Side-chain replacements in a minibinder against GldH

The target was the gliding motility protein GldH from Prevotellaceae.

Target sequence: MKHKIVVTLTALILCVACEENRVYHQYRHTPIEGWEKVEALSFDVPPLARAGRYATYLELRANNSYPYMSLALIVEQTVYPSMRQRVDTLTCPLVDSHGNAKGNGVSYRQYRFTVSQTQLREADSLHIVVRHNMQRDILPGIADVGIAVDKVDK

Starting binder, 63 residues: NPQQEEDEQLYYKFAKLLLKLKELKAQGGGNDEEIEKQIQQVEQQFQQFMQQMEQRRQRARSQ

Predicted structure:
Amino acid sequence: MKHKIVVTLTALILCVACEENRVYHQYRHTPIEGWEKVEALSFDVPPLARAGRYATYLELRANNSYPYMSLALIVEQTVYPSMRQRVDTLTCPLVDSHGNAKGNGVSYRQYRFTVSQTQLREADSLHIVVRHNMQRDILPGIADVGIAVDKVDK
Amino acid sequence: NPQQEEDEQLYYKFAKLLLKLKELKAQGGGNDEEIEKQIQQVEQQFQQFMQQMEQRRQRARSQ
């Protein structure tokens, strides 16, 4: 009893601490007909309460009908008020070297990829734009695209 | 540049106000609905300002 209670309380405290570092977490749905190459997904990170080092993560929910082994993405991040900009191109592997699906889930799979780490100032805000960069215009099989931003120093 | 400096000053006024309101909501115990209405109003004004600032800087860059 005492041993299990202590372990349970420790796990709960760790989960609370992890949530303090997350400053933004949002998803955008893509159309059931497919995600068009010209369709930018926009994410607005509100002004940051603290200066520090921040990591941007790209998150995906892909259904089982996604036909490719990877997903190519372009992620553009603009910092305000400076308007400093960066563009990151990602090739997100969705299967491992044995051809097995990566990610978690049964009816669809969830993935997370690191985009960047950057130093940001108090009151900075971000505008983040995501597009796919596959060779076809209408991309089937992606249900949601998400952005998470965590403070990673301290 | 006077316009850019004015824009940045107004940006920081909005950003610091939003940060203060969110801090009050997190600490404040009781009247979250009223504070949330103020946050939404400031966020709307901030978004309109951000669009105007972006347009001014894009025009300046293209000249």

Every structure and outcome here came from computation, and no affinity was measured.

The first mutant was Y12->L, in the binder's first helix, where the tyrosine had rested against target P81 and A123. Set against the starting design, it was predicted to bind better and became the baseline. Leucine only grazed A123, while binder A15 gained contact with that residue. Removing the bulky ring may have let the helix settle closer.

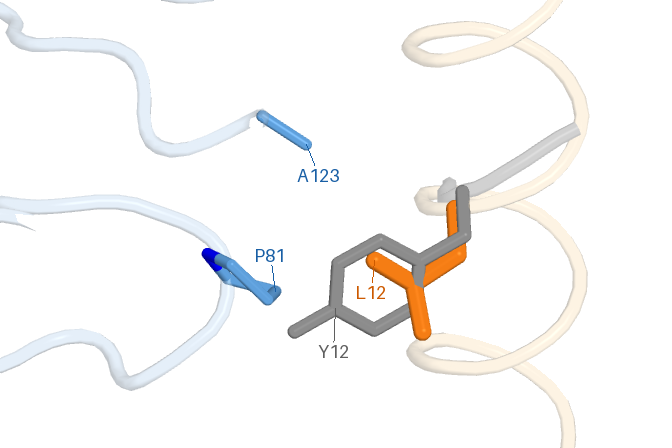
Y12->L near target P81 and A123, with the old side chain gray, the new one orange and target residues blue. Here and below, any dashes link polar atoms that lie close in one sampled model; the description keeps to bonds found in a majority of the models.

Next came Y11->D. Binder Y11 had lain against target Y80 and P81, hydrogen bonding to the backbone of Y80, A123 and S125 and to the S125 side chain. The prediction was that this greatly weakened binding. The binder adopted a different pose, with aspartate touching target Y68 and M69 and hydrogen bonding to M69 and S70. A short, charged group probably could not stand in for the ring.

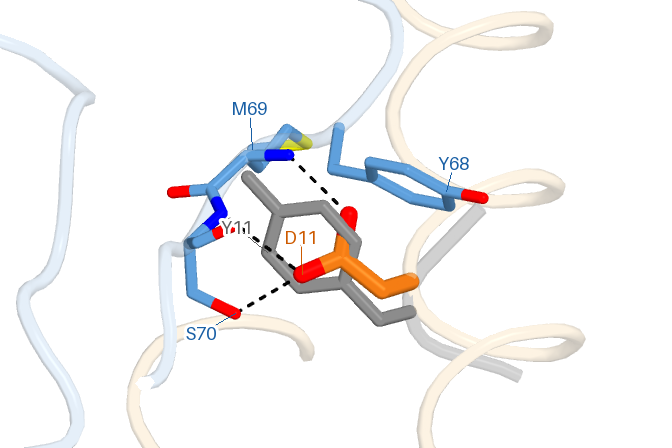
Y11->D with target Y68, M69 and S70, the old binder laid onto the new pose.

Y11->V exchanged the same tyrosine for a small, branched hydrocarbon. The change seemed to hurt predicted binding badly. Valine touched only target P81, although binder F46 gained contact with target S125. Without reach or hydrogen-bonding groups, greasiness was apparently insufficient.

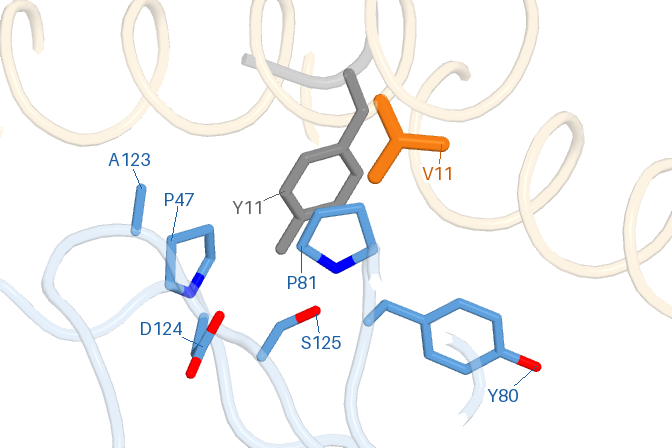
Y11->V amid target Y80, P81, A123 and S125.

Y11->S kept a hydroxyl at this position but removed the ring. With serine in place, modelled binding was far weaker than for the baseline. The pose shifted, and serine met only target P81. Its hydroxyl presumably sat too near the helix to reach the tyrosine's partners.

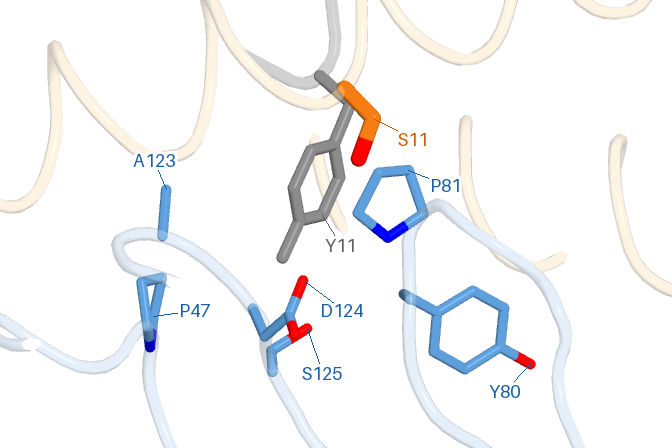
Y11->S amid target Y80, P81, A123 and S125.

A15->I + L19->V altered the first helix where A15 had touched target P47 and A123, and L19 had covered the target's P47, L48 and A49 loop along with A123. Predicted engagement fell sharply. Isoleucine kept P47, but valine made no steady contact. Binder Q4 gained backbone partners at target P81 and S82, while binder Y11 and M53 lost interactions with target Y80. Enlarging one side chain and shortening another may have tilted the helix, though their separate effects were unresolved.

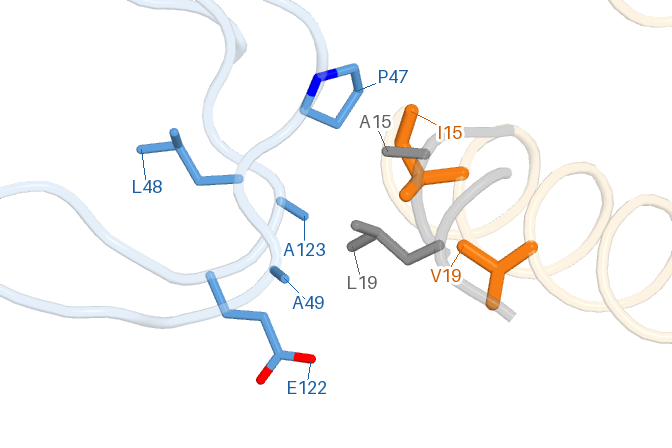
A15->I + L19->V beside target P47, L48, A49 and A123.

Y11->N + F46->V replaced both the hydrogen-bonding tyrosine and a second-helix phenylalanine that had leaned on target P47. Compared with the baseline, its computed binding was far inferior, and no reliable pose emerged. The earlier mutants suggested that losing the Y11 ring could have sufficed, leaving the effect of V46 unknown.

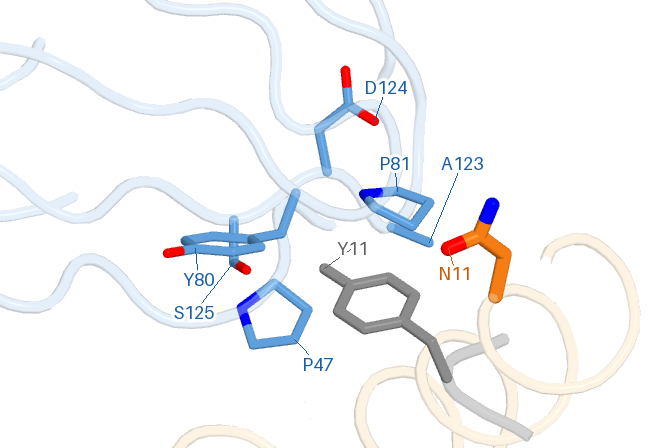
Y11->N, from the double mutant laid onto the earlier pose, near target Y80, P81, A123 and S125.

L19->Y put a large, polar ring in place of the leucine covering target P47, L48, A49 and A123. This was expected to weaken binding severely. The binder could not be placed with confidence. Tyrosine may have been too bulky or rigid for this small nonpolar patch.

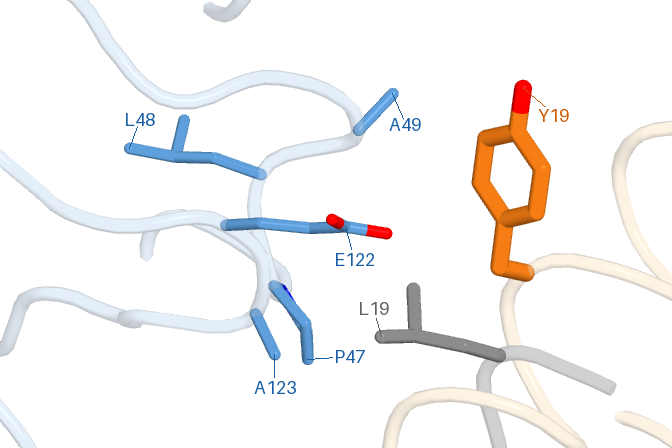
L19->Y beside target P47, L48, A49 and A123.

Y11->K + R57->K replaced the tyrosine beside target Y80 and P81 and a second-helix arginine lying against target M83. The pair seemed to do great harm to predicted binding, and the pose was uncertain. Losing the ring for a flexible, charged chain was the likelier cause, but neither lysine was tested alone.

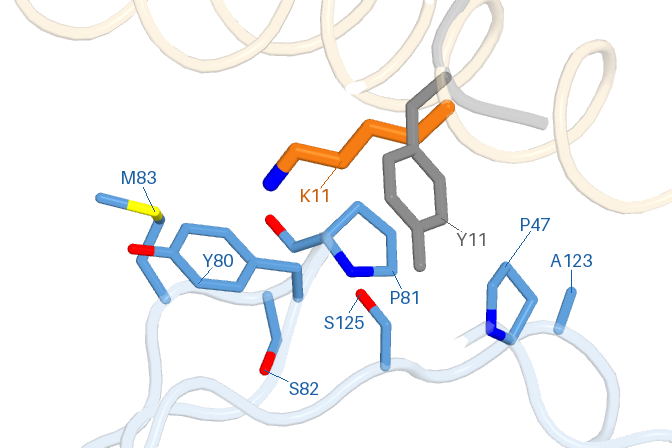
Y11->K, from the double mutant laid onto the earlier pose, near target Y80, P81, M83 and S125.

L19->F brought a ring without a hydroxyl to the leucine's place on the target's P47 loop. With it, modelled binding was much weaker than for the baseline. Yet phenylalanine touched all of leucine's partners, and binder Y11 added nonpolar contact with target A123. The contacts did not explain the loss, although both aromatic mutants hinted that shape mattered here.

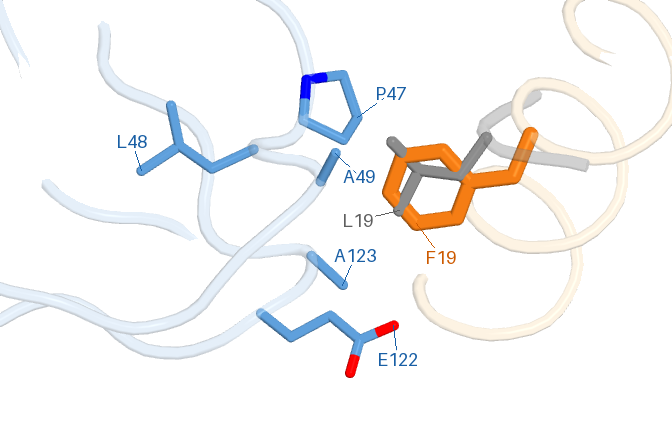
L19->F beside target P47, L48, A49 and A123.

L12->I + F46->Y changed the leucine grazing target A123 and the phenylalanine on target P47. Predicted engagement was reduced. Isoleucine still only brushed A123, while tyrosine left P47 and hydrogen bonded to target S125. Binder Y11 also lost its bond to the target Y80 backbone. The new hydrogen bond may have been a poor trade for covering the proline, though I12 could also have contributed.

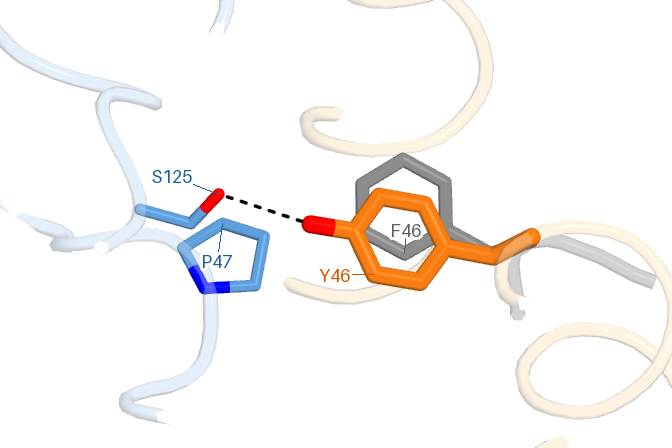
F46->Y, from the double mutant, with target P47 and S125.

F46->L offered target P47 an aliphatic side chain in place of the ring. Set against the baseline, it was predicted to be superior, and it was carried forward alongside L12. Leucine kept P47, and binder M53 gained target P81. Binder Y11 lost its bond to the target Y80 backbone and binder A15 lost target A123, so neither interaction appeared essential. The smaller side chain perhaps let the second helix fit more snugly.

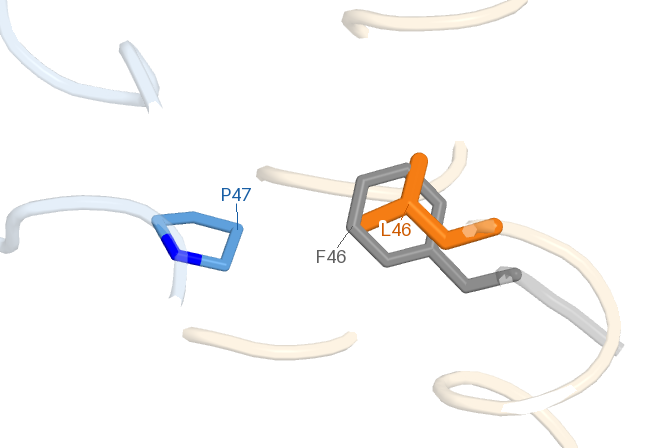
F46->L beside target P47.

L18->E placed a charge in the first helix where leucine had touched target P47. The calculation indicated that this greatly weakened binding, and it gave no dependable pose. A proline ring offers a carboxylate no hydrogen bond, so shielding that charge from water was probably costly.

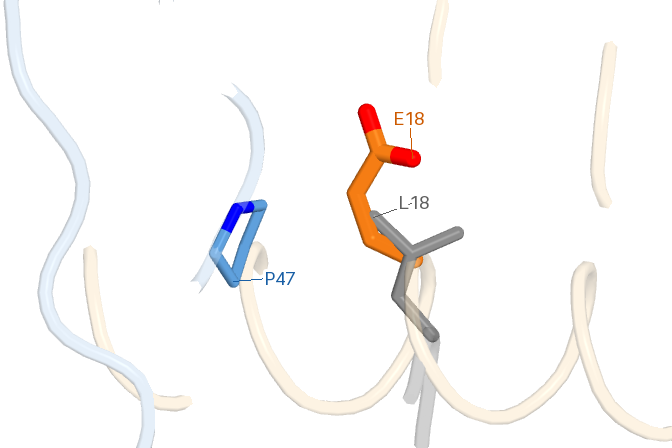
L18->E beside target P47.

Y11->H replaced the tyrosine that still lay on target Y80 and P81 and hydrogen bonded to A123 and S125. The change seemed to do little to predicted binding, and the baseline kept Y11. Histidine preserved the Y80 and P81 contacts and the bond to the S125 side chain, but not the backbone bonds. Binder A15 regained target A123. Unlike the earlier replacements here, histidine offered a flat ring able to hydrogen bond, which was probably what the site required.

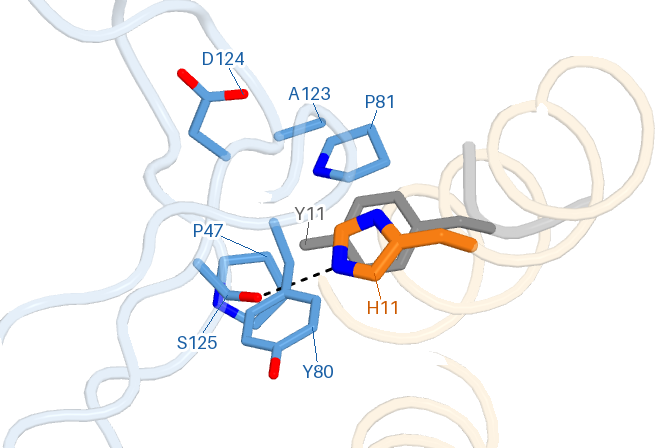
Y11->H amid target Y80, P81, A123 and S125.

E54->S shortened a second-helix glutamate that had rested on target M83. With serine in place, modelled binding was about the same, and the baseline was unchanged. Serine only skimmed target Y80 and M83, suggesting that glutamate had contributed little on this nonpolar surface.

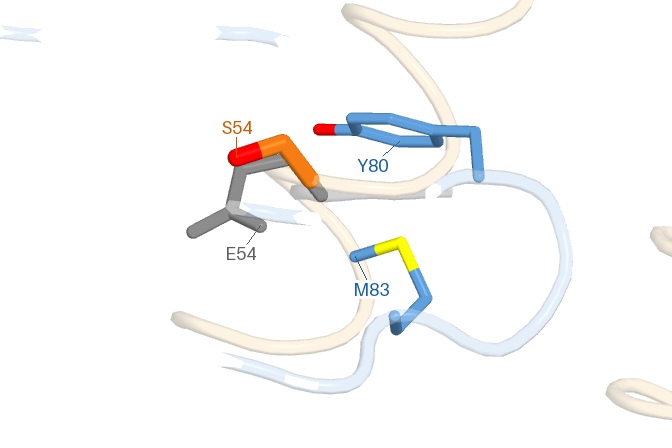
E54->S near target Y80 and M83.

A15->R introduced a long, charged side chain where alanine had sat against target P47. Predicted engagement was drastically reduced, with no trustworthy pose. There was probably too little room for arginine between the helix and the loop.

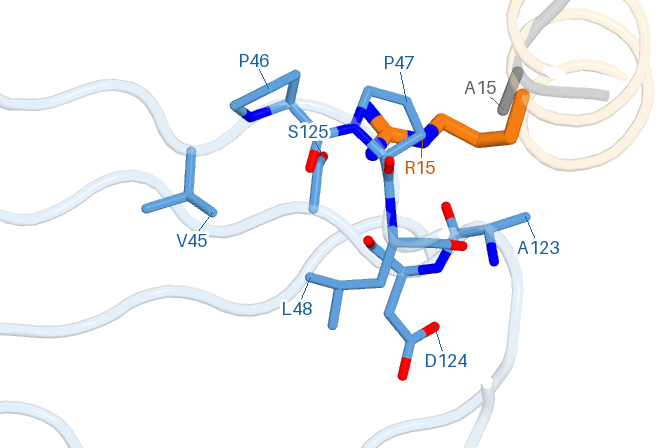
A15->R, laid onto the earlier pose, near target P46, P47, L48 and A123.

A15->I, this time alone, enlarged the same alanine facing target P47. Its computed binding was inferior to the baseline's. Isoleucine touched P47, and binder Q4 gained a bond to the target S82 backbone, but binder L18 lost P47 and binder L19 lost both P47 and L48. The extra bulk likely propped the helix away from the loop.

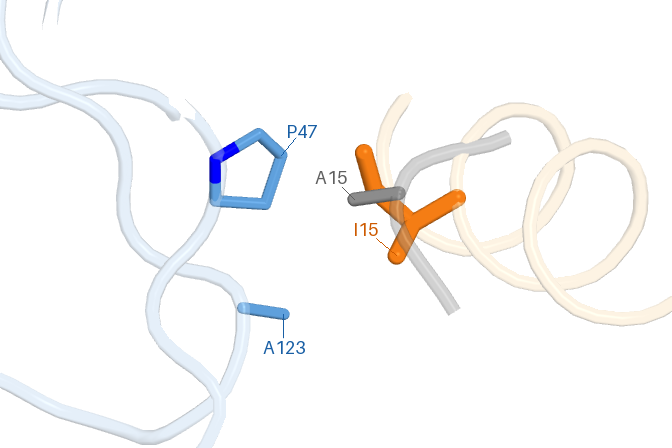
A15->I between target P47 and A123.

E54->M + R57->F changed two second-helix residues that had touched target M83, the arginine also hydrogen bonding to its backbone. The pair was predicted to strengthen binding and was kept. Methionine reached target T78 and M83, while phenylalanine lay against M83 and Q85. Broader nonpolar coverage of these strands plausibly outweighed the lost hydrogen bond, though neither replacement could be credited alone.

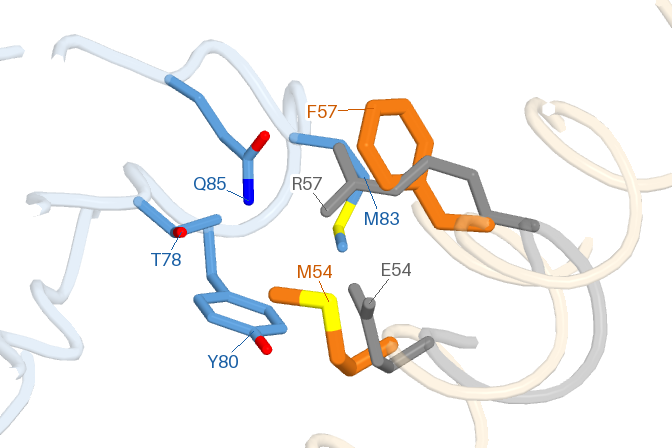
E54->M + R57->F with target T78, Y80, M83 and Q85.

The best design therefore carried Y12->L + F46->L + E54->M + R57->F. It was predicted to bind far better than the starting design, with a confidently modelled interface.

Final binder: NPQQEEDEQLYLKFAKLLLKLKELKAQGGGNDEEIEKQIQQVEQQLQQFMQQMMQRFQRARSQ

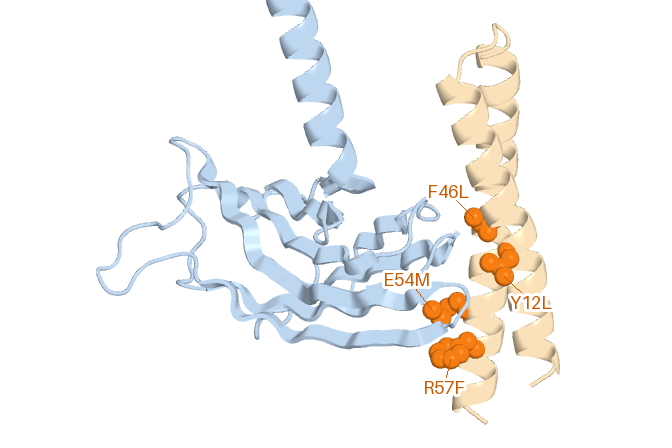
The final complex, with the target pale blue, the binder pale orange and side chains that differ from the start as orange spheres.

For this target, the predictions favored a ring capable of hydrogen bonding at binder position 11, tyrosine or histidine, lying against target Y80 and P81 and reaching S125. Around target P47, they favored a small alanine at binder position 15 and leucines at 18, 19 and 46. Leucine was also preferred to tyrosine at 12. On the second helix, binder M50 and M53 covered target Y80, and the nonpolar pair M54 and F57 was favored over the original charged residues on the strands around target M83. The predictions argued against side chains without a ring at 11, extra bulk at 15, aromatic rings at 19, and charges facing target P47.